# Mutating a nanobody against an Ig-like domain from Fontimonas thermophila

The target is an Ig-like domain (Group 2) from Fontimonas thermophila: MSRWRLEVPTRIFDFTDAEILGLRVTPERSELFYPDTLQLQAFGWFEDGYERPVRRDVTWTSLDADLVSVATAGSEIGKVTPQGAEGLATVRATARNTEGELKADADIRVYRP

The starting nanobody, numbered sequentially along its chain: DVQLVESGGGVVQPGGSLRLSCVASGYISSIKLIGWYRQAPGKEREKVAHIYSSGTTKYADSAKGRFTISRDESKNTVYLQMNSLRPEDTAAYYCRAITLVPFRVYWGQGTLVTVSS

Predicted structure:
């Protein structure tokens, strides 16, 4: 098996832009104590073989808006803010490629001290 | 822990056809994307065609209309049918696969295609 000798990063110009193949969010699981906030980050896995942070091409959605909100634009994009109730919330990052929609979830347990 | 073995390369006259094969083995259920790159002498490696696990295909402009990528899941094999071959198609052709869990890139050893009179 000689894959290392052939995995030279030929990153550059076989296509104008490498297409995103997959998405992950960090931290994937967290505890959040009201009124603290949490900054999420999204990473893309690309067809050129690289993982890179992604910001502008990711849409953030709170699946539990009564528990947490998430910033969808600006310098704080991905920032989770608790709303006062306790529980388990999911925040979703979404991106698109030519096959459709890619999703990654962060699970956040919210406590009210 | 994916292995890729190419075959089907050879010498062919302009206008001829070849079919390349890439047999995948190991943990192949994790493959998201598999396809073909080529590298001609003195040139950078370039994408030719690939097929997603969903069955969606994509082609470089140089391949559209002449090359067809296909998959036989019963044999864990991806094919590149190359028709109307030209001298500029002369290259080493490499199979490449990408998995997502974990995210990894695998390459085959390559198979040579020479198009000349």

Every structure here is computed, and every outcome comes from comparing predicted interfaces rather than from measurement.

## Mutant 1

We change the binder's leucine 100 to aspartate, in CDR3, where it lies against target Leu21 and Trp45. The variant shows greatly reduced predicted binding and is dropped. No reliable pose emerges, probably because this greasy patch cannot compensate a carboxylate for the water it loses.

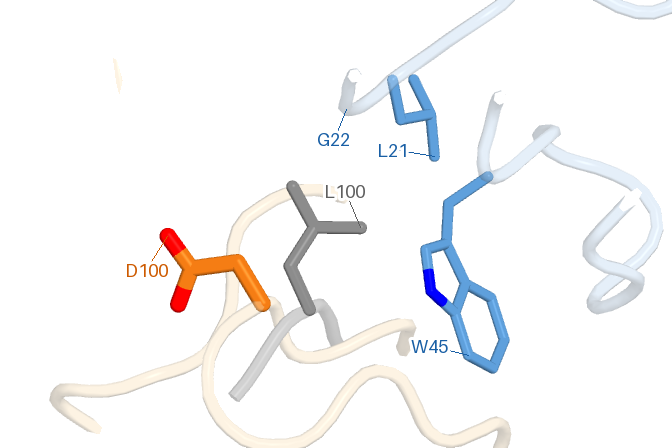
Leucine 100 to aspartate near Leu21, Gly22 and Trp45, with the old side chain gray, the new one orange and target residues blue. Dashes in these pictures mark polar contacts in a single prediction; the text follows the consensus of the predictions, so the two can differ.

## Mutant 2

This mutant takes leucine 33 to tyrosine and tyrosine 52 to lysine. Leu33, in CDR1, touches target Leu21 and Glu47; Tyr52, in CDR2, hydrogen-bonds to target Glu19 and meets Leu21 and Glu99.

The pair is predicted to be binding-neutral, so the starting design remains the incumbent. Lys52 forms salt bridges with target Glu19 and Glu47, but Tyr33 loses Leu21 and the binder's Lys58 gives up its own bridge to Glu19. The gains and losses may simply cancel.

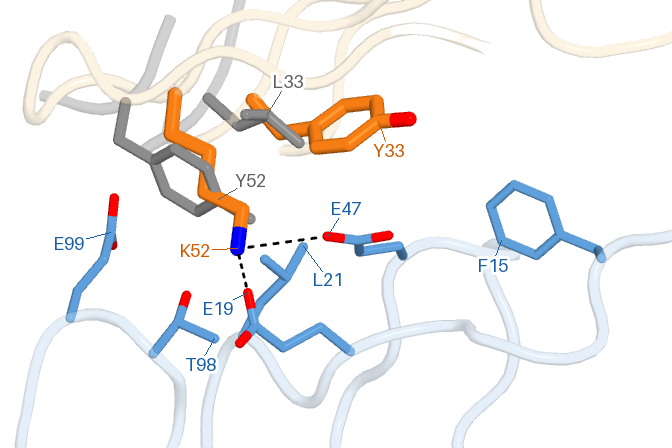
Tyrosine 52 to lysine and leucine 33 to tyrosine, near target Glu19, Leu21, Glu47 and Glu99.

## Mutant 3

Here we change threonine 56 to valine, isoleucine 98 to valine and phenylalanine 103 to lysine. On the target, Thr56 grazes Glu99, Ile98 contacts Leu21 and Glu47, and Phe103 covers Trp45, Gly49 and Tyr50.

Engagement with the target likely fades, and we keep the incumbent. Val56 meets target Thr98 and Glu99, while Val98 trades Glu47 for Trp45. Lys103 pairs with target Glu51 but leaves Gly49 and Tyr50. Losing the ring is a plausible cost, though it is not tested alone.

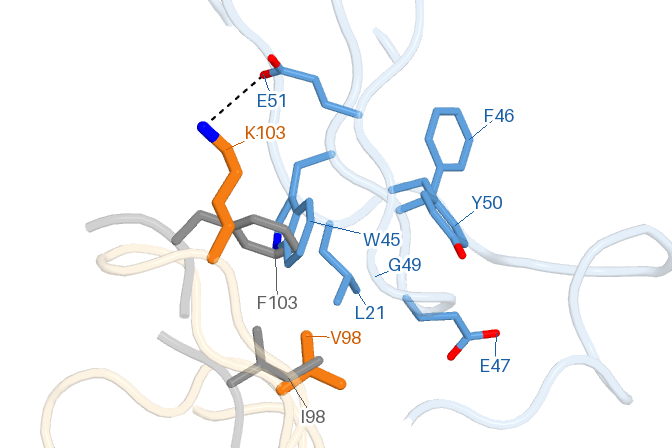
Phenylalanine 103 to lysine and isoleucine 98 to valine, near target Leu21, Trp45, Tyr50 and Glu51.

## Mutant 4

Next is serine 54 to glutamine, replacing a CDR2 hydroxyl that hydrogen-bonds to target Glu99. Predicted binding is essentially unaffected, and the incumbent stays. Gln54 rests against Glu99 and bonds to it through the binder's backbone, apparently an even exchange.

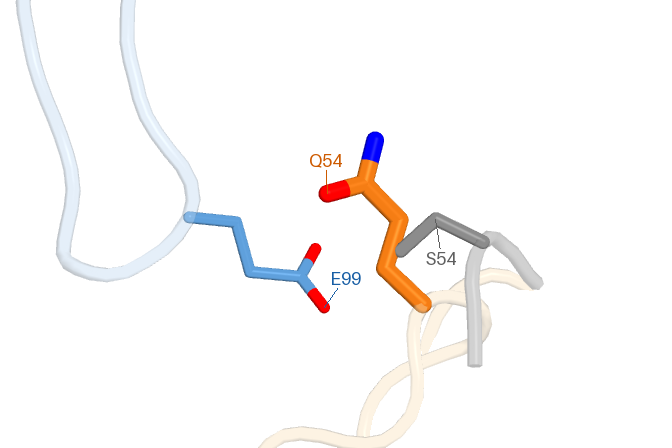
Serine 54 to glutamine, beside target Glu99.

## Mutant 5

Phenylalanine 103 to tyrosine adds a hydroxyl to the ring covering target Trp45, Gly49 and Tyr50. As a result, predicted affinity is neither gained nor lost, and the mutation is not adopted. Tyr103 retains those contacts, reaches target Glu51 and hydrogen-bonds to the backbone of Phe46 and Tyr50. The new bonds may only repay the cost of desolvating the hydroxyl.

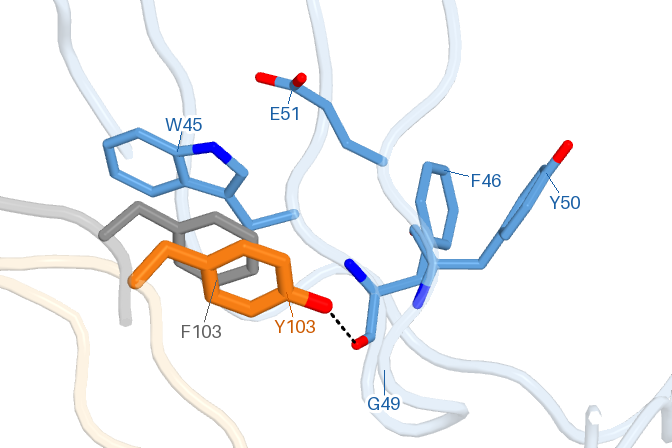
Phenylalanine 103 to tyrosine, among target Trp45, Phe46, Gly49, Tyr50 and Glu51.

## Mutant 6

We combine serine 54 to lysine, phenylalanine 103 to leucine and valine 105 to isoleucine. The serine bonds to target Glu99, the phenylalanine spans Trp45, Gly49 and Tyr50, and the valine touches Gly49.

According to the prediction, this binder is worse at holding the target, so we discard it. Lys54 forms no salt bridge with Glu99, Ile105 still meets Gly49, and Leu103 keeps only Trp45. I suspect leucine cannot match the ring's flat coverage, but the other mutations may contribute.

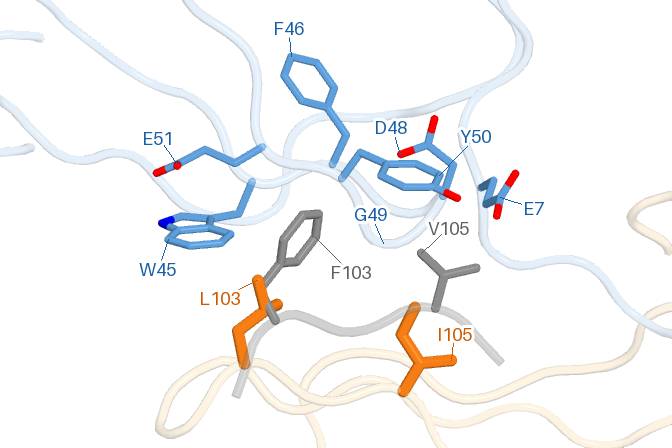
Phenylalanine 103 to leucine and valine 105 to isoleucine, near target Trp45, Gly49 and Tyr50.

## Mutant 7

Isoleucine 98 to tryptophan enlarges a CDR3 side chain sitting against target Leu21 and Glu47. The variant shows reduced binding in the model and is set aside. Trp98 keeps both partners and bonds to the Glu47 backbone, but the pose moves: the binder's Leu100 loses target Trp45, and Phe103 loses Gly49 and Tyr50. The indole seems to lever its neighbours away.

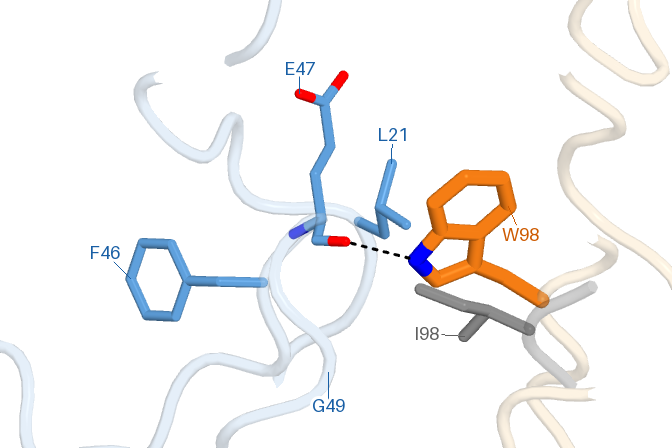
Isoleucine 98 to tryptophan, near target Leu21, Phe46, Glu47 and Gly49.

## Mutant 8

Now we try leucine 100 to tyrosine with valine 105 to arginine. The leucine contacts target Leu21 and Trp45, and the valine contacts Gly49. The pair is a large predicted loss for binding, leaving the incumbent in place. With no trustworthy pose to inspect, I can only suggest that either larger, more polar side chain could disturb CDR3's fit.

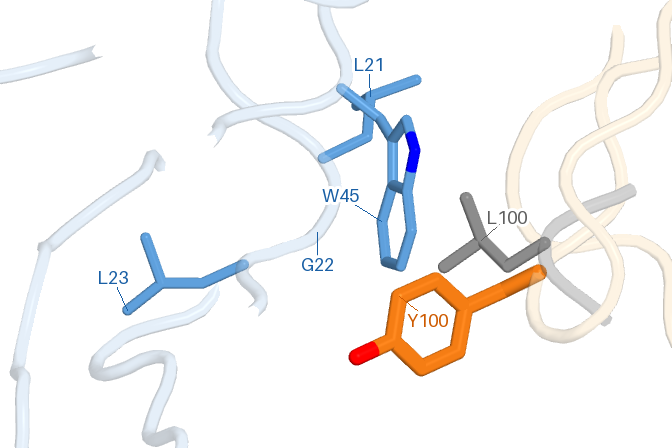
Leucine 100 to tyrosine, near target Leu21, Gly22, Leu23 and Trp45.

## Mutant 9

This mutant carries tyrosine 52 to leucine, isoleucine 98 to valine and arginine 104 to lysine. Tyr52 bonds to target Glu19 and touches Leu21 and Glu99, Ile98 meets Leu21 and Glu47, and Arg104 has no lasting partner.

Engagement likely strengthens, and all three mutations enter the new incumbent. Leu52 lies against Glu19 and Glu99, Val98 keeps Leu21, and Lys104 stays free. The binder's Lys32 reaches target Leu21 and Ser54 adds a backbone bond to Glu99, although Lys58's salt bridge and Val105's packing go. Smaller side chains may let the loops settle better, but no single mutation can take the credit.

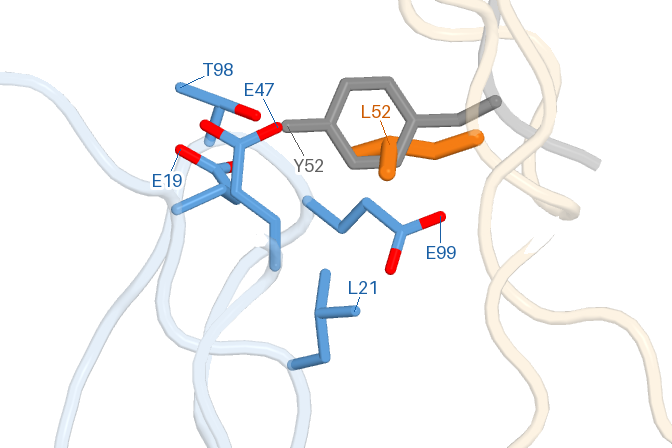
Tyrosine 52 to leucine, near target Glu19, Leu21 and Glu99.

## Mutant 10

We pair serine 54 to glutamine with leucine 100 to isoleucine. Ser54 now holds target Glu99 by both side chain and backbone, while Leu100 covers Leu21 and Trp45.

Predicted binding improves, and both mutations are carried forward. Ile100 keeps the leucine's partners, and Gln54 keeps the backbone bond. The binder's Gly55 and Thr56 add backbone bonds to target Glu99 as Lys32 releases its salt bridge there. CDR2 may now cradle that glutamate better. Gln54 alone was neutral, but on a different background, so we cannot simply credit Ile100.

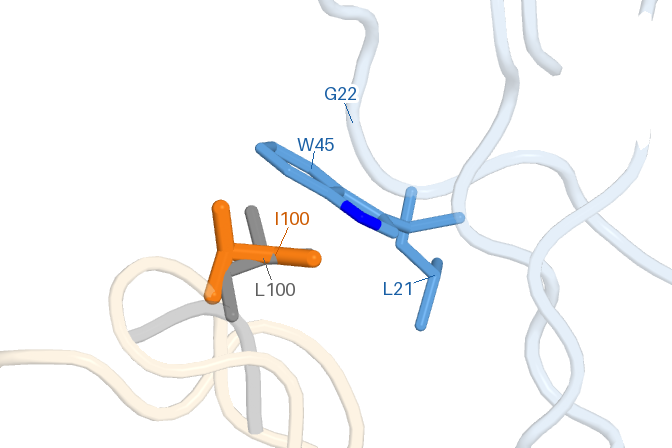
Leucine 100 to isoleucine, near target Leu21, Gly22 and Trp45.

## Mutant 11

Leucine 52 to methionine comes with threonine 56 to serine. Both old residues touch target Glu99, the threonine also bonding through its hydroxyl and backbone.

As a result of the pair, predicted affinity is gained, giving us a new incumbent. Ser56 preserves those bonds, and Met52 spans target Glu19 as well as Glu99. The flexible methionine may fit better between the glutamates, though its effect is not separated from the serine's.

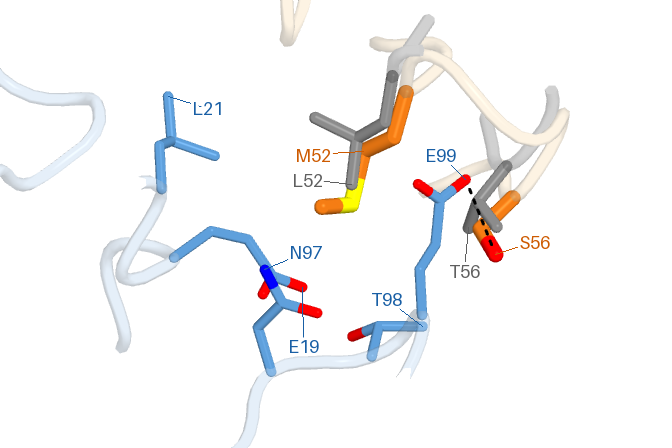
Leucine 52 to methionine and threonine 56 to serine, near target Glu19, Leu21 and Glu99.

## Mutant 12

We change leucine 33 to proline and valine 105 to lysine. Leu33 currently touches target Glu19, Leu21 and Glu47, whereas Val105 only brushes Gly49. The prediction makes this binder far worse at holding the target, and neither mutation is kept. The model finds no convincing pose. Proline could distort the end of CDR1, but the other mutant with a positive charge at 105 also lost its pose.

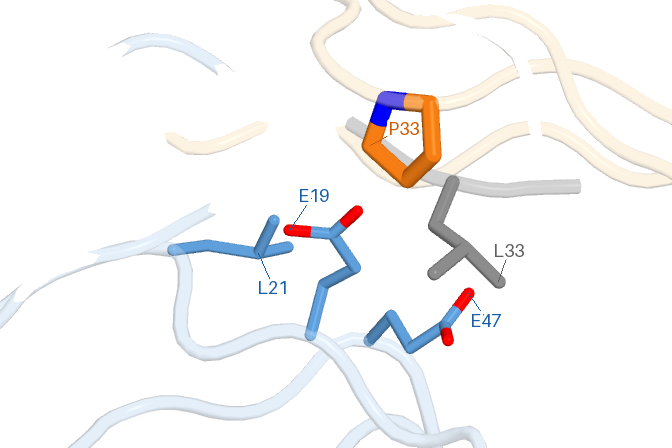
Leucine 33 to proline, near target Glu19, Leu21 and Glu47.

## Mutant 13

Valine 98 to histidine alters the side chain lying against target Leu21 and Glu47. The variant shows sharply reduced predicted binding, so Val98 stays. Like tryptophan, His98 bonds to the Glu47 backbone while its neighbours slip: the binder's Ile100 loses target Trp45, and Phe103 loses Phe46 and Gly49. A ring here appears incompatible with the rest of CDR3's packing.

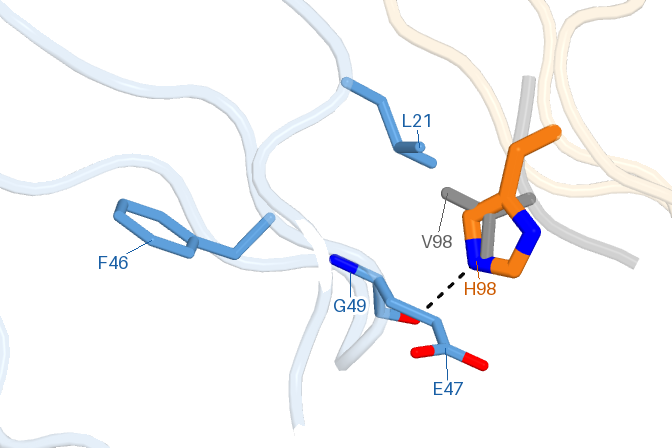
Valine 98 to histidine, near target Leu21, Phe46, Glu47 and Gly49.

## Mutant 14

Valine 101 to proline changes a CDR3 residue with no persistent target contact. It is a predicted gain for binding and joins the incumbent. The pose shifts, yet Pro101 has no steady partner either, so contacts do not explain the result. Proline may stiffen the loop in a favourable shape.

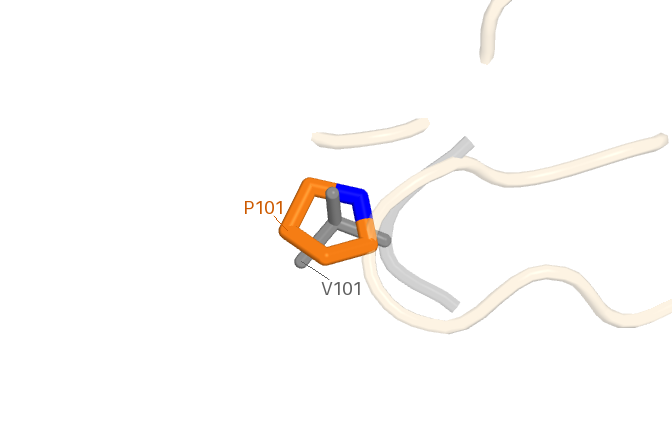
Valine 101 to proline, with no target residue close enough to draw.

## Mutant 15

Here we take histidine 50 to asparagine and phenylalanine 103 to lysine. His50 skims target Glu19 and Glu47, while Phe103 now spreads over Trp45, Phe46, Gly49, Tyr50 and Glu51.

Engagement likely weakens, and the incumbent holds. Asn50 bonds to target Glu47. Lys103 again pairs with target Glu51, but abandons Phe46, Gly49 and Tyr50 and approaches the like-charged Arg24. The salt bridge probably cannot replace the aromatic packing, although Asn50 may share the blame.

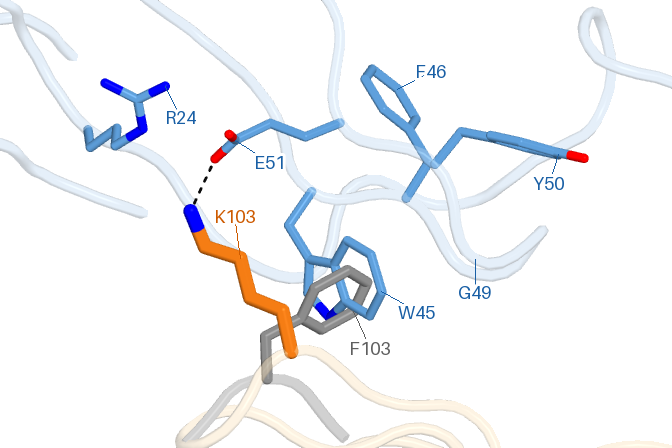
Phenylalanine 103 to lysine, near target Arg24, Trp45, Tyr50 and Glu51.

## Mutant 16

Serine 53 to threonine accompanies arginine 96 to isoleucine. Ser53 hydrogen-bonds to target Glu99, and Arg96 to the backbone of target Glu47. Binding suffers in the model, and we keep neither. Thr53 bonds to Glu99 through its backbone instead, while Ile96 makes no stable contact. Losing the arginine's long reach is a plausible cause.

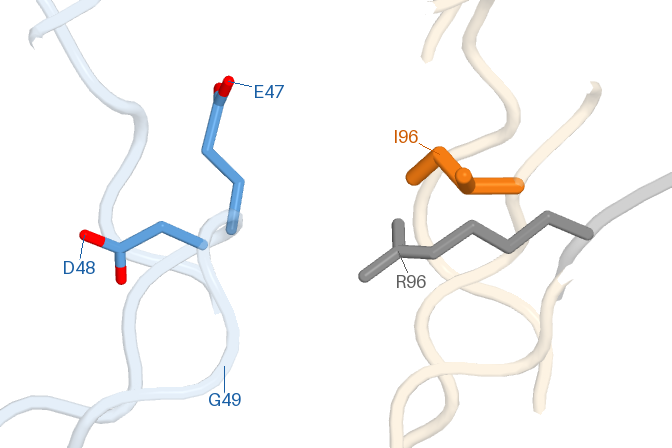
Arginine 96 to isoleucine, near target Glu47, Asp48 and Gly49.

## Mutant 17

We change glycine 55 to asparagine and arginine 96 to glutamate. Gly55 bonds through its backbone to target Glu99, and Arg96 holds the Glu47 backbone.

With this pair, predicted affinity is lost, and the incumbent remains. Asn55 keeps its backbone bond, but neighbouring Gln54 loses one to the Glu99 backbone, and Glu96 scarcely reaches Glu47. An acid seems poorly suited beside target Glu47 and Asp48, though neither replacement of Arg96 comes alone.

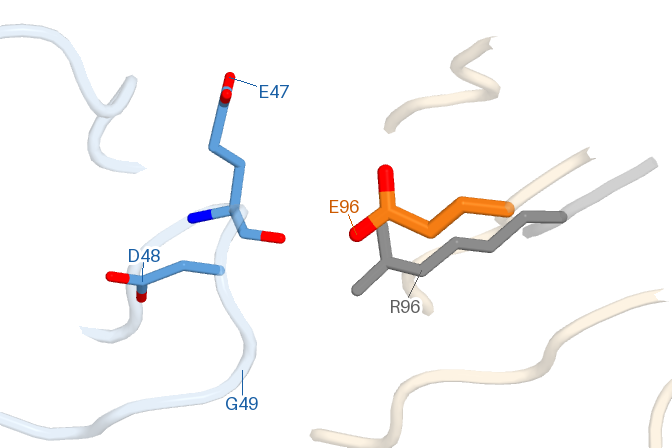
Arginine 96 to glutamate, near target Glu47, Asp48 and Gly49.

## Mutant 18

This mutant combines leucine 33 to methionine, isoleucine 100 to valine and phenylalanine 103 to tryptophan. On the target, Leu33 touches Leu21 and Glu47, Ile100 touches Leu21 and Trp45, and Phe103 covers Trp45, Phe46 and Gly49 through Glu51.

According to the prediction, the binder is much worse at holding the target, and all three are dropped. Met33 adds target Glu19 and Val100 adds Gly22. Trp103 moves toward target Gly22, Leu23, Arg24 and Gly44, leaving Phe46, Gly49 and Tyr50. That relocation may matter, but the contacts do not clearly explain so large a loss.

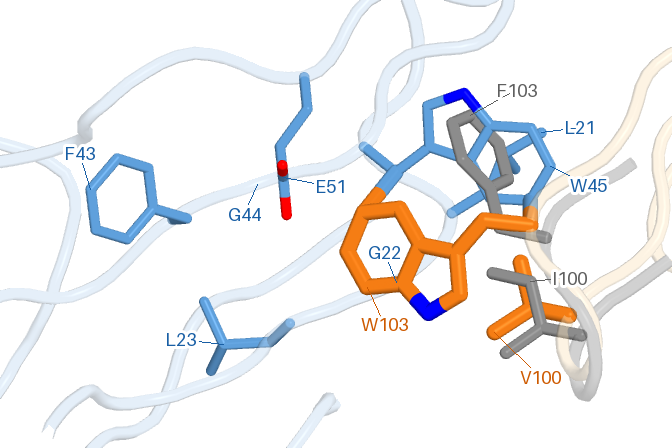
Phenylalanine 103 to tryptophan and isoleucine 100 to valine, near target Leu21, Gly22, Leu23 and Trp45.

## What this target wants from a binder

The best design is mutant 14, with a confidently modelled interface and far better predicted binding than the start. It carries Met52, Gln54, Ser56, Val98, Ile100, Pro101 and Lys104: DVQLVESGGGVVQPGGSLRLSCVASGYISSIKLIGWYRQAPGKEREKVAHIMSQGSTKYADSAKGRFTISRDESKNTVYLQMNSLRPEDTAAYYCRAVTIPPFKVYWGQGTLVTVSS

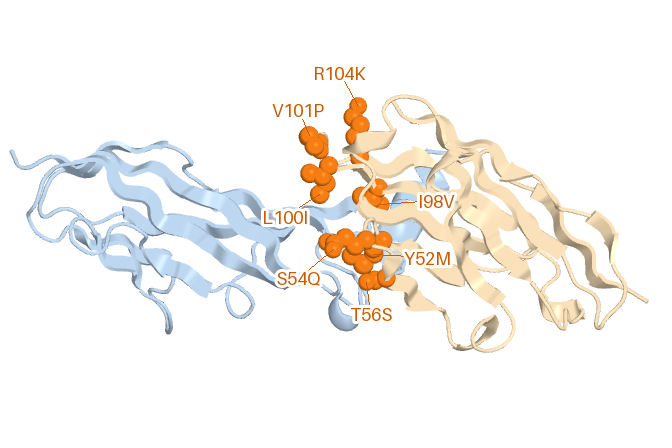
The final complex, with the target pale blue, the binder pale orange and side chains that differ from the start as orange spheres.

The predictions favour compact aliphatic side chains over target Leu21 and Trp45: valine or isoleucine at binder position 98, isoleucine or leucine at 100, and leucine at 33. Position 103 does best with phenylalanine or tyrosine reaching target Gly49 and Tyr50, and proline at 101 helps without a steady contact.

Around target Glu99, they favour backbone and hydroxyl hydrogen bonds from binder residues 53 to 56, with methionine alongside at 52. Arg96 appears worth keeping for its bond to the target's Glu47 backbone.

They argue against rings at 98 and aspartate at 100 and, less certainly because these came in combinations, against lysine, leucine or tryptophan at 103, proline at 33 and positive charge at 105. Although this face is acidic, no mutant that introduces a salt bridge improves predicted binding; preserving CDR3's packing seems to matter more.